Reshaping a minibinder for a DUF3243 protein

A tryptophan sits at one side of this binding site, its broad indole ring offering both a surface to lean on and an NH that can donate a hydrogen bond. It belongs to the target, a DUF3243 family protein from Pontibacillus yanchengensis, shown here as a sequence that may be just one domain. The binder is a 75-residue minibinder.

Target: MGEHIKTVQHLLSKWNSDEGATDEELRSLENALLKTKEEVSETLAMRAENPTEWGISDEEIRDKVNEYMSYNGVYLPEPRIQQIVTYLARFRNDEEKLEQELKIEMSD

Starting binder: SPPEGGGGGSRRGRRRERRRLEREMRRLEKEFQKHAEELRNLENLSLEEIEEILTKLIVILREYKRVRARRRAVQ

Predicted structure:
């Protein structure tokens, strides 16, 4: 996933001037963007079919929030807990980042 | 064949059209770079957000190509 985005970012540097952006170069850039999007979309489709295989579930995220509350003596109302779980789901495939964002959200 | 005197633009009109299209190309380049910069911070983006940004980039690139083709066709 990250390698495809880096490939797109590399190709974007080639577009910075009209003199360097031929029809062929723009077509190549469009093809790279389409390929990258296709791979992201396929990954999302696989996650929808097998959600627990590709990252932690919303239930697991909720467990992490509850553990934080328990260990730190923090109380939050249920609507706020759900907001935090929904936000953290963005990082379900990067548990270290998810833990960092959890600490930030719980400090508000 | 159809009368030719009724459809042509003036040289001044064509020059204004060309400049308008050039401004649109610069606007599209600027918007493209803006969204491309959002991808630089992959660690802060969900897969859904990445897909949305890629879709915007593709749409903008296709519009840029279309506007450039129109500019080239202005005589």
């Amino acid at each position: 996933m990250g390698e495809h985005i880096k490939t797109v970012q590399h190709l974007l540097s080639k577009w910075n001037s009209d003199e360097g952006a031929t029809d062929e170069e723009l077509r190549s850039l469009e093809n790279a963007l389409l390929k990258t999007k296709e791979e992201v979309s396929e990954t999302l489709a696989m996650r929808a079919e097998n959600p627990t295989e590709w990252g932690i579930s919303d239930e697991e995220i909720r467990d992490k929030v509850n553990e934080y509350m328990s260990y730190n003596g923090v109380y939050l109302p249920e609507p706020r807990i759900q907001q935090i779980v929904t936000y953290l789901a963005r990082f379900r495939n990067d548990e270290e980042k998810l833990e960092q964002e959890l600490k930030i959200e719980m400090s508000d | 064949s159809p009368p030719e005197g009724g459809g042509g633009g003036s040289r001044r009109g064509r020059r204004r059209e060309r400049r308008r299209l050039e401004r649109e190309m610069r606007r599209l380049e600027k918007e493209f770079q803006k969204h491309a910069e959002e991808l630089r911070n992959l660690e802060n983006l969900s897969l859904e957000e990445i897909e949305e940004i890629l879709t915007k980039l593709i749409v903008i690139l296709r519009e840029y190509k279309r506007v450039r083709a129109r500019r080239r066709a202005v005589q």

That tryptophan is the target's Trp15. Along with Leu12, Leu26, Leu29 and Leu33, it forms a hydrophobic surface bordered by charged residues such as Asp23, Glu30 and Lys37. The binder meets the site with two helices, the second doing most of the touching.

All structures and outcomes here come from computation, with nothing measured in a lab. Each round mutates the binder and compares it with the reference, the best design so far, which at first is the starting binder.

Round 1. Would ordering Glu29Thr + Arg68Lys give me a better predicted binder than I have now? Prediction: no, a roughly equivalent one. In the binder's first helix, Thr29 rests against the target's Trp15 as glutamate does, and adds a hydrogen bond to it. In the second helix, Lys68 reproduces arginine's salt bridge to the target's Asp23 and its hydrogen bond to the backbone of Ala21. Lysine looks like a fair substitute, the new hydrogen bond brings no evident gain, and the reference stands.

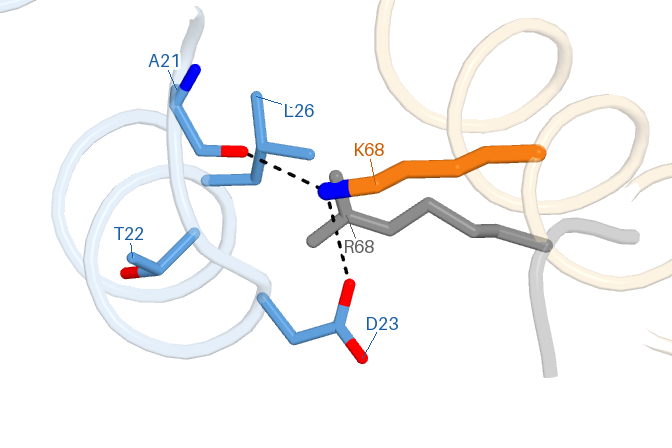
Arg68Lys beside the target's Ala21, Thr22, Asp23 and Leu26, with the old side chain in gray, the new one in orange and target residues in blue. In every panel, a dashed line is a polar contact in that particular model; the text goes by what most predictions agree on, which may be fewer bonds.

Round 2. If Leu57Ile + Arg68Trp were the only difference from the reference, would predicted binding remain the same? Prediction: no, it would decrease. Ile57 still meets the target's Leu33, although the binder's Phe32 loses touch with that residue. Trp68 lies against the target's Asp23 but has no charge to pair with it, and the hydrogen bond to Ala21 disappears too. Losing those polar links is a plausible cause, but the branched isoleucine could share the blame. Both mutations are dropped.

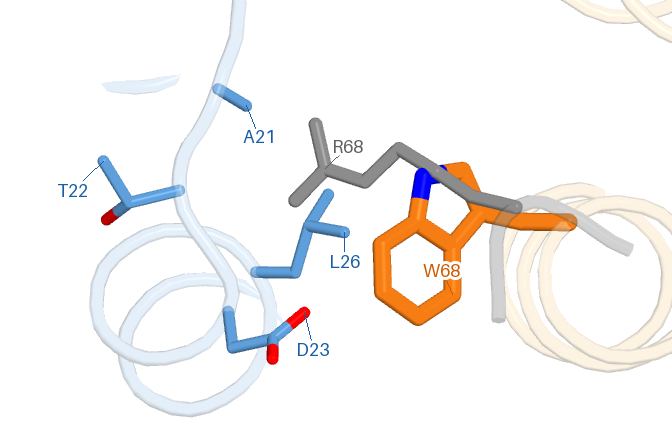
Arg68Trp with the target's Ala21, Thr22, Asp23 and Leu26.

Round 3. Would Ile50Leu + Leu57Gln tighten or loosen the modelled grip on the target? Prediction: neither, likely. The binder's Ile50 only grazes the target's Val40, while leucine settles against it. Gln57 keeps the contact with the target's Leu33, presumably through the carbon stretch of its side chain. Elsewhere, the binder's Leu47 slips away from the target's Met1. These small shifts add up to no clear change, so the reference is kept.

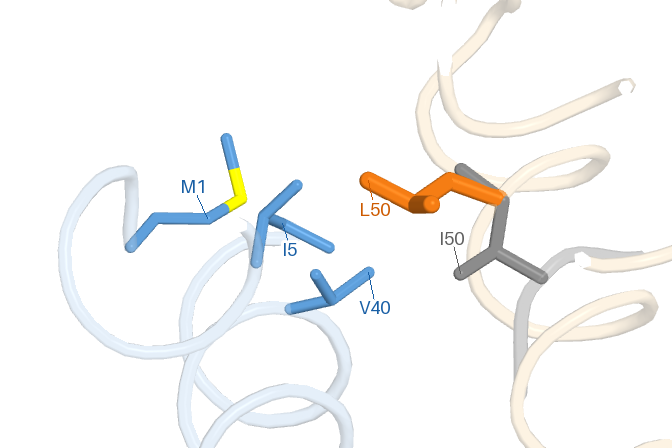
Ile50Leu with the target's Met1, Ile5 and Val40.

Round 4. What happens to predicted affinity when Arg68Lys + Arg72Glu is introduced? Prediction: it holds about steady. Both of the binder's arginines pair with the target's Asp23. Lys68 preserves its salt bridge and touches the target's Leu26, while giving up the bond to Ala21. Glu72 replaces an attraction with a like charge close to Asp23. That would normally be unfavorable, so the level result suggests that position 72 matters little while 68 stays positive. The reference is unchanged.

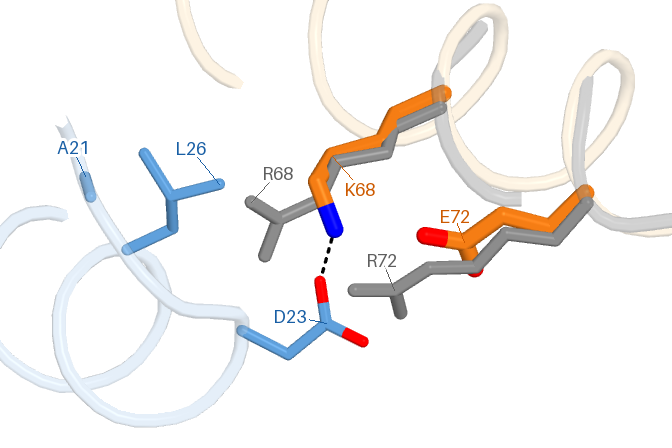
Arg68Lys + Arg72Glu near the target's Ala21, Asp23 and Leu26, with the old binder laid onto the new pose.

Round 5. Assuming the Glu43Asp + Glu49Ile variant were built, would it be expected to beat the reference? Prediction: probably not; they'd be even. Position 43 is in the binder's connecting loop, and 49 is early in its second helix. Neither holds a lasting contact with the target before or after mutation, which probably explains why even trading a charge for a hydrophobic group goes unnoticed. Neither mutation is kept.

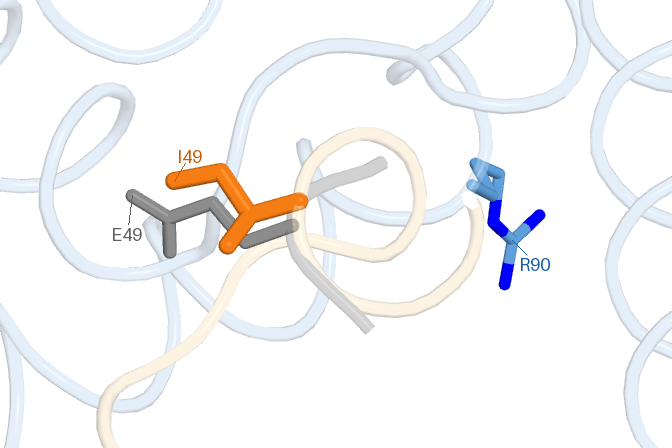
Glu49Ile shown with the target's Arg90.

Round 6. True or false: Arg40Asp + Glu51Asp would boost predicted affinity. Prediction: false; it stays about level. The binder's residue 40 only brushes the target's Gln9 with either charge. At 51, the shorter aspartate retains glutamate's contacts with the target's Lys37, Ser41 and Leu44. It also reaches Val40 and gains a salt bridge and a backbone hydrogen bond with Lys37. The richer contacts do not explain the flat result, and the reference stays.

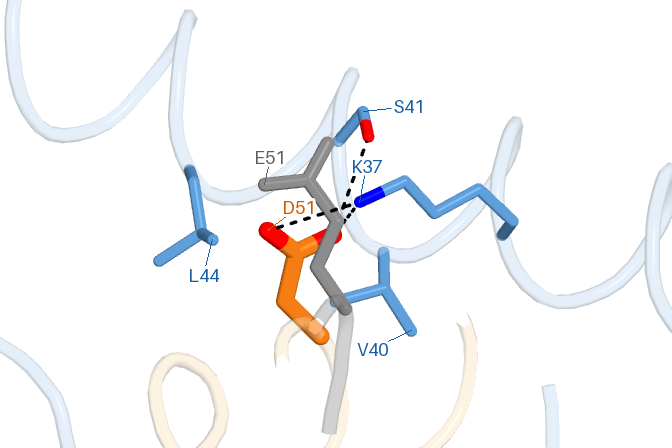
Glu51Asp among the target's Lys37, Val40, Ser41 and Leu44.

Round 7. Would ordering Ser46Thr + Arg72Glu get me a binder predicted to be better? Prediction: no, one that is about the same. The binder's loop residue 46 stays clear of the target as serine or threonine. Glu72 again forfeits the salt bridge to the target's Asp23, this time making no stable contact at all. With Arg68 still present, the second arginine appears dispensable. The reference carries on.

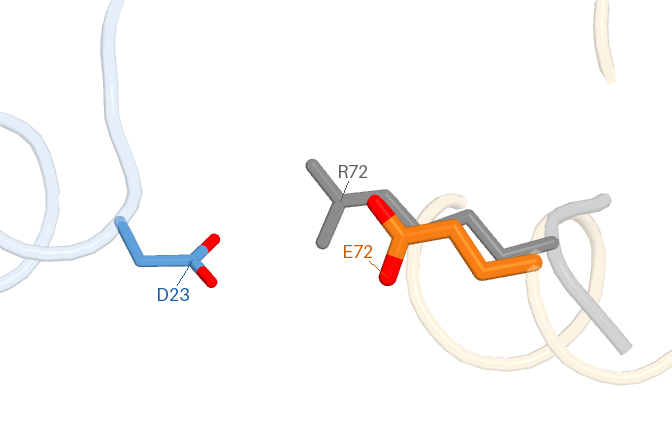
Arg72Glu with the target's Asp23.

Round 8. If Glu49Arg + Leu61Phe were the only difference from the reference, would modelled binding remain the same? Prediction: yes, more or less. Position 49 still has no real hold on the target. Phe61 keeps leucine's contacts with the target's Trp15 and Glu30, and exchanges Leu29 for Leu26. Meanwhile the binder's Tyr64 and Lys65 lose Leu26, and Arg68 loses its bond to Ala21. The large ring may simply take over space from its neighbors. The pair is not adopted.

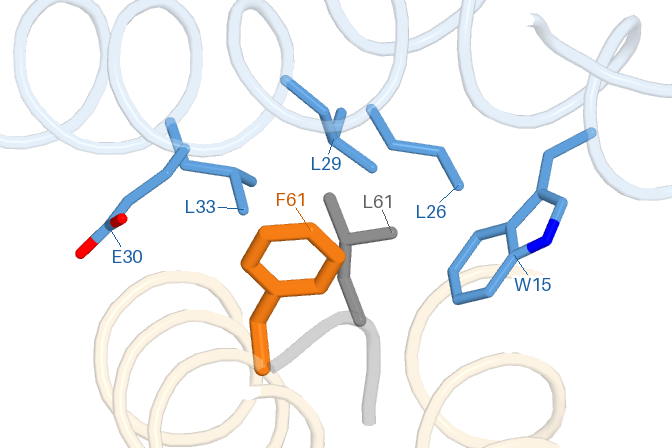
Leu61Phe among the target's Trp15, Leu26, Leu29, Glu30 and Leu33.

Round 9. Would Thr55Ser + Arg68Lys tighten or loosen the predicted grip? Prediction: most likely neither. Serine has threonine's hydroxyl without its methyl group, and it maintains the hydrogen bond from position 55 to the target's Lys37. Lys68 holds on to the target's Asp23 and Ala21. Each mutation preserves the group that seems to do the work, and the reference remains.

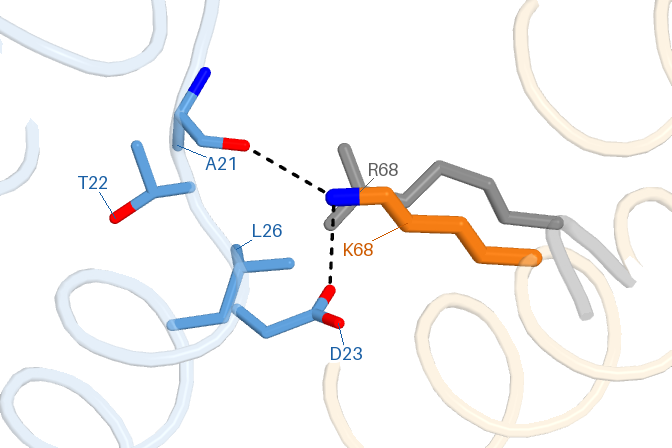
Arg68Lys next to the target's Ala21, Thr22, Asp23 and Leu26.

Round 10. What happens to computed affinity when the binder takes on Glu49Gln + Arg62Lys? Prediction: it barely moves. Gln49, like the other residues tried there, has no steady partner. Lys62 still touches the target's Glu30 but lacks the salt bridge that arginine makes. That bridge may be worth little, or the binder's Lys65, which also pairs with Glu30, may cover for it. Nothing is carried forward.

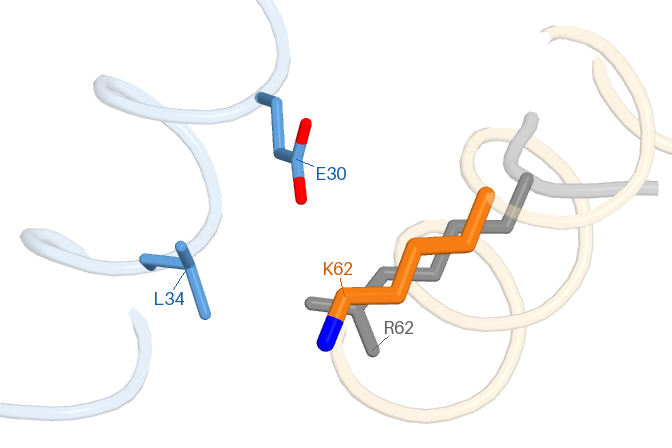
Arg62Lys with the target's Glu30 and Leu34.

Round 11. Assuming Glu51Arg + Val67Ser were built, would it be expected to outdo the reference? Prediction: probably not; the two would be level. Arg51 lies along the target's Lys37 and Leu44 but drops the hydrogen bond to Ser41. The binder's residue 67 has no consistent contact in either form. Since glutamate, aspartate and arginine all fare alike at 51, its charge seems unimportant, even beside a lysine. The starting binder is still the reference.

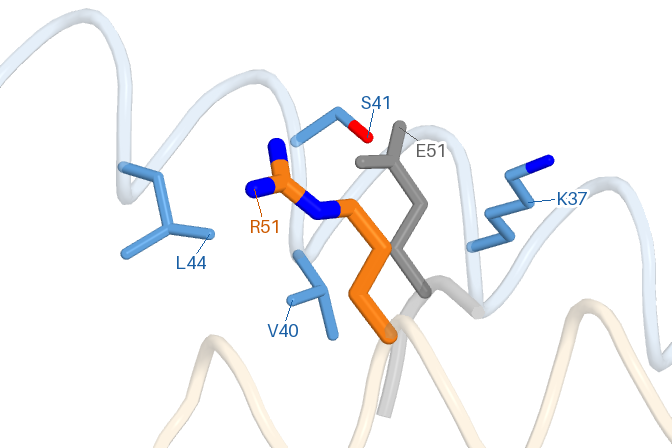
Glu51Arg among the target's Lys37, Val40, Ser41 and Leu44.

Round 12. True or false: Leu57Gln + Lys65Leu would raise predicted affinity. Prediction: true, it goes up. Gln57 remains against the target's Leu33. Leu65 gives up lysine's salt bridge to the target's Glu30, keeps Leu26, and now also touches Asp23 and Arg27. Nearby, the binder's Leu61 reaches Leu26 and its Tyr64 hydrogen-bonds to Trp15, while some contacts with the target's Met1, Ile5 and Leu12 fade. Leu57Gln was part of a neutral pair in round 3, which points toward hydrophobic cover at 65 as the benefit, though neither mutation is tested alone. This variant becomes the reference.

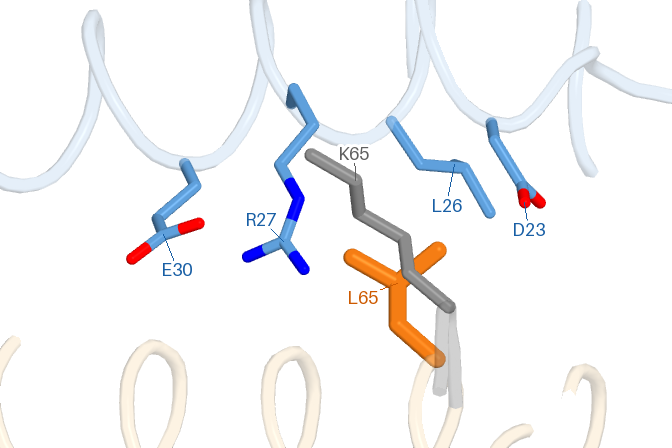
Lys65Leu among the target's Asp23, Leu26, Arg27 and Glu30.

Round 13. Would ordering Arg68Lys + Arg72Lys give me a better predicted binder than the new reference? Prediction: no, a comparable one. Lys68 keeps the salt bridge to the target's Asp23 without the bond to Ala21, and Lys72 makes no lasting contact. The hydrogen bond from the binder's Tyr64 to the target's Trp15 also goes. Once more, a positive charge at 68 appears sufficient at this end of the site. The round 12 design stays.

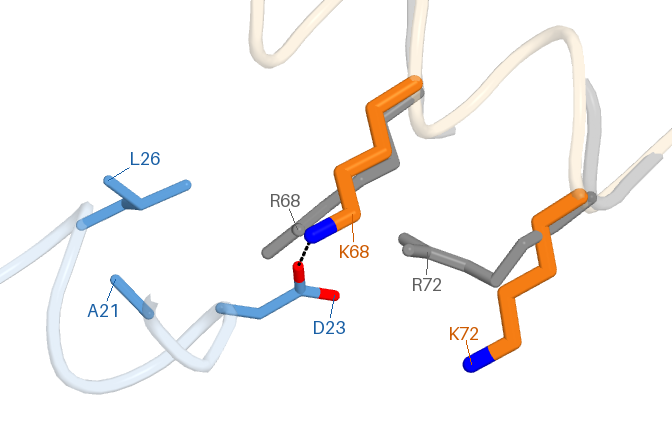
Arg68Lys + Arg72Lys near the target's Ala21, Asp23 and Leu26, with the old binder laid onto the new pose.

Round 14. If Glu29Gln + Leu61Val were the only difference from the reference, would predicted binding remain the same? Prediction: no, it would increase. Gln29 still leans on the target's Trp15 and now hydrogen-bonds to that residue's backbone and to Asn16. An amide can donate as well as accept hydrogen bonds, whereas charged glutamate can only accept. The smaller Val61 keeps the target's Trp15, Leu26 and Leu29 and withdraws from Glu30, leaving it with hydrophobic partners alone. Either change could help, and both go into the new reference.

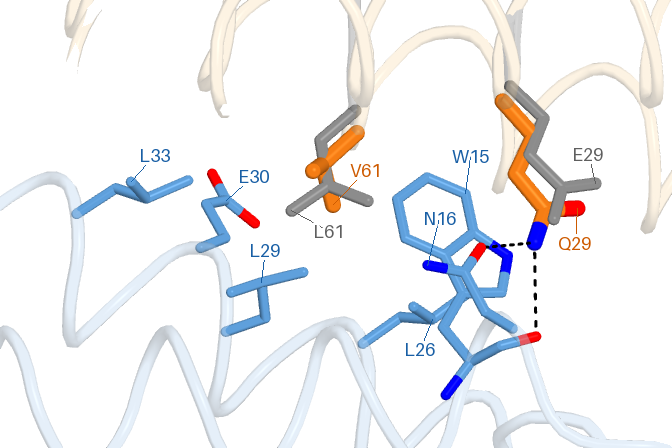
Leu61Val + Glu29Gln with the target's Trp15, Asn16, Leu26, Leu29, Glu30 and Leu33.

Round 15. Would Ala36Gly + Ile58Leu tighten or loosen the modelled grip? Prediction: loosen it. Gly36 loses alanine's faint touch on the target's Leu12, and glycine tends to destabilize helices. Leu58 retains the target's Leu33 and Leu34 and adds Glu30, while the binder's Val61 shifts from Leu26 toward Glu30. A floppier first helix or a poorer hydrophobic fit could be responsible, and this pair cannot tell them apart. The round 14 design is retained.

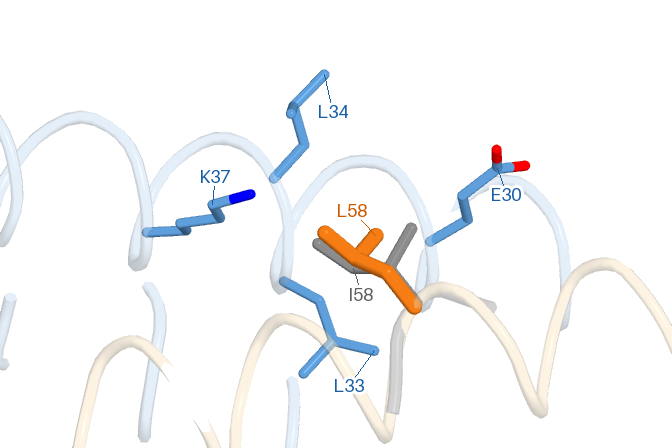
Ile58Leu among the target's Glu30, Leu33, Leu34 and Lys37.

Round 16. What happens to predicted affinity when Gln29Thr + Ile60Val is introduced? Prediction: it falls. Thr29 touches and hydrogen-bonds to the target's Trp15, as in round 1, but lacks glutamine's links to the Trp15 backbone and Asn16. Position 60 has no steady target contact either way, though the binder's Val61 picks up the target's Glu30. Threonine's shorter reach is the likelier cause, but an indirect effect of Val60 remains possible. Both mutations are dropped.

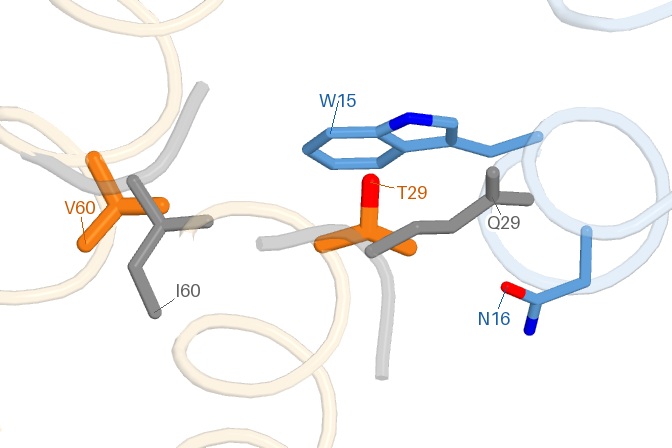
Gln29Thr + Ile60Val with the target's Trp15 and Asn16.

The best design overall is the one from round 14, carrying Glu29Gln + Leu57Gln + Leu61Val + Lys65Leu. It is predicted to bind far better than the starting binder, with a confidently modelled interface.

Final binder: SPPEGGGGGSRRGRRRERRRLEREMRRLQKEFQKHAEELRNLENLSLEEIEEILTKQIVIVREYLRVRARRRAVQ

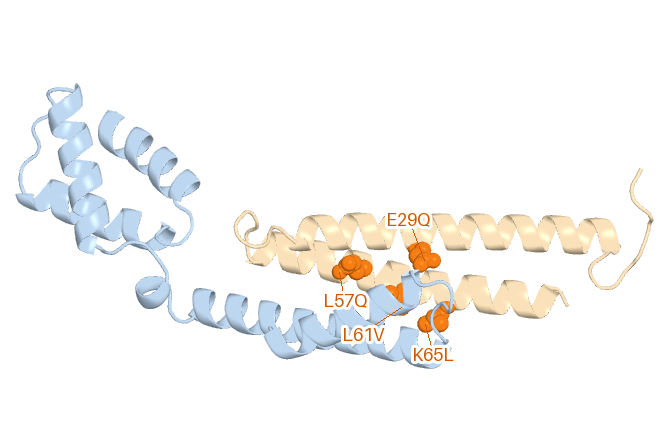
The whole final complex, with the target in pale blue, the binder in pale orange and the side chains that differ from the start as orange spheres.

So what does this target want? The predictions favor hydrophobic cover for its Trp15 and neighboring leucines, supplied by the binder's Phe32, Ile58, Val61, Tyr64 and Leu65. Further along, the binder's Leu47 and Leu54 cover the stretch from the target's Thr36 to Arg47. Of these, positions 32, 47, 54 and 64 are never mutated, so their case rests on contacts alone.

At the polar edges, the predictions favor glutamine at binder position 29, which reaches the target's Trp15 backbone and Asn16, and arginine or lysine at 68, facing Asp23. A hydroxyl at 55 suits the target's Lys37, and glutamine is accommodated at 57. Binder positions 49, 51 and 72 tolerate quite different side chains, and extra salt bridges are no guarantee of a predicted gain.

The combinations to avoid, going by the predictions, are tryptophan at 68 with isoleucine at 57, glycine at 36 with leucine at 58, and threonine in place of Gln29 with valine at 60.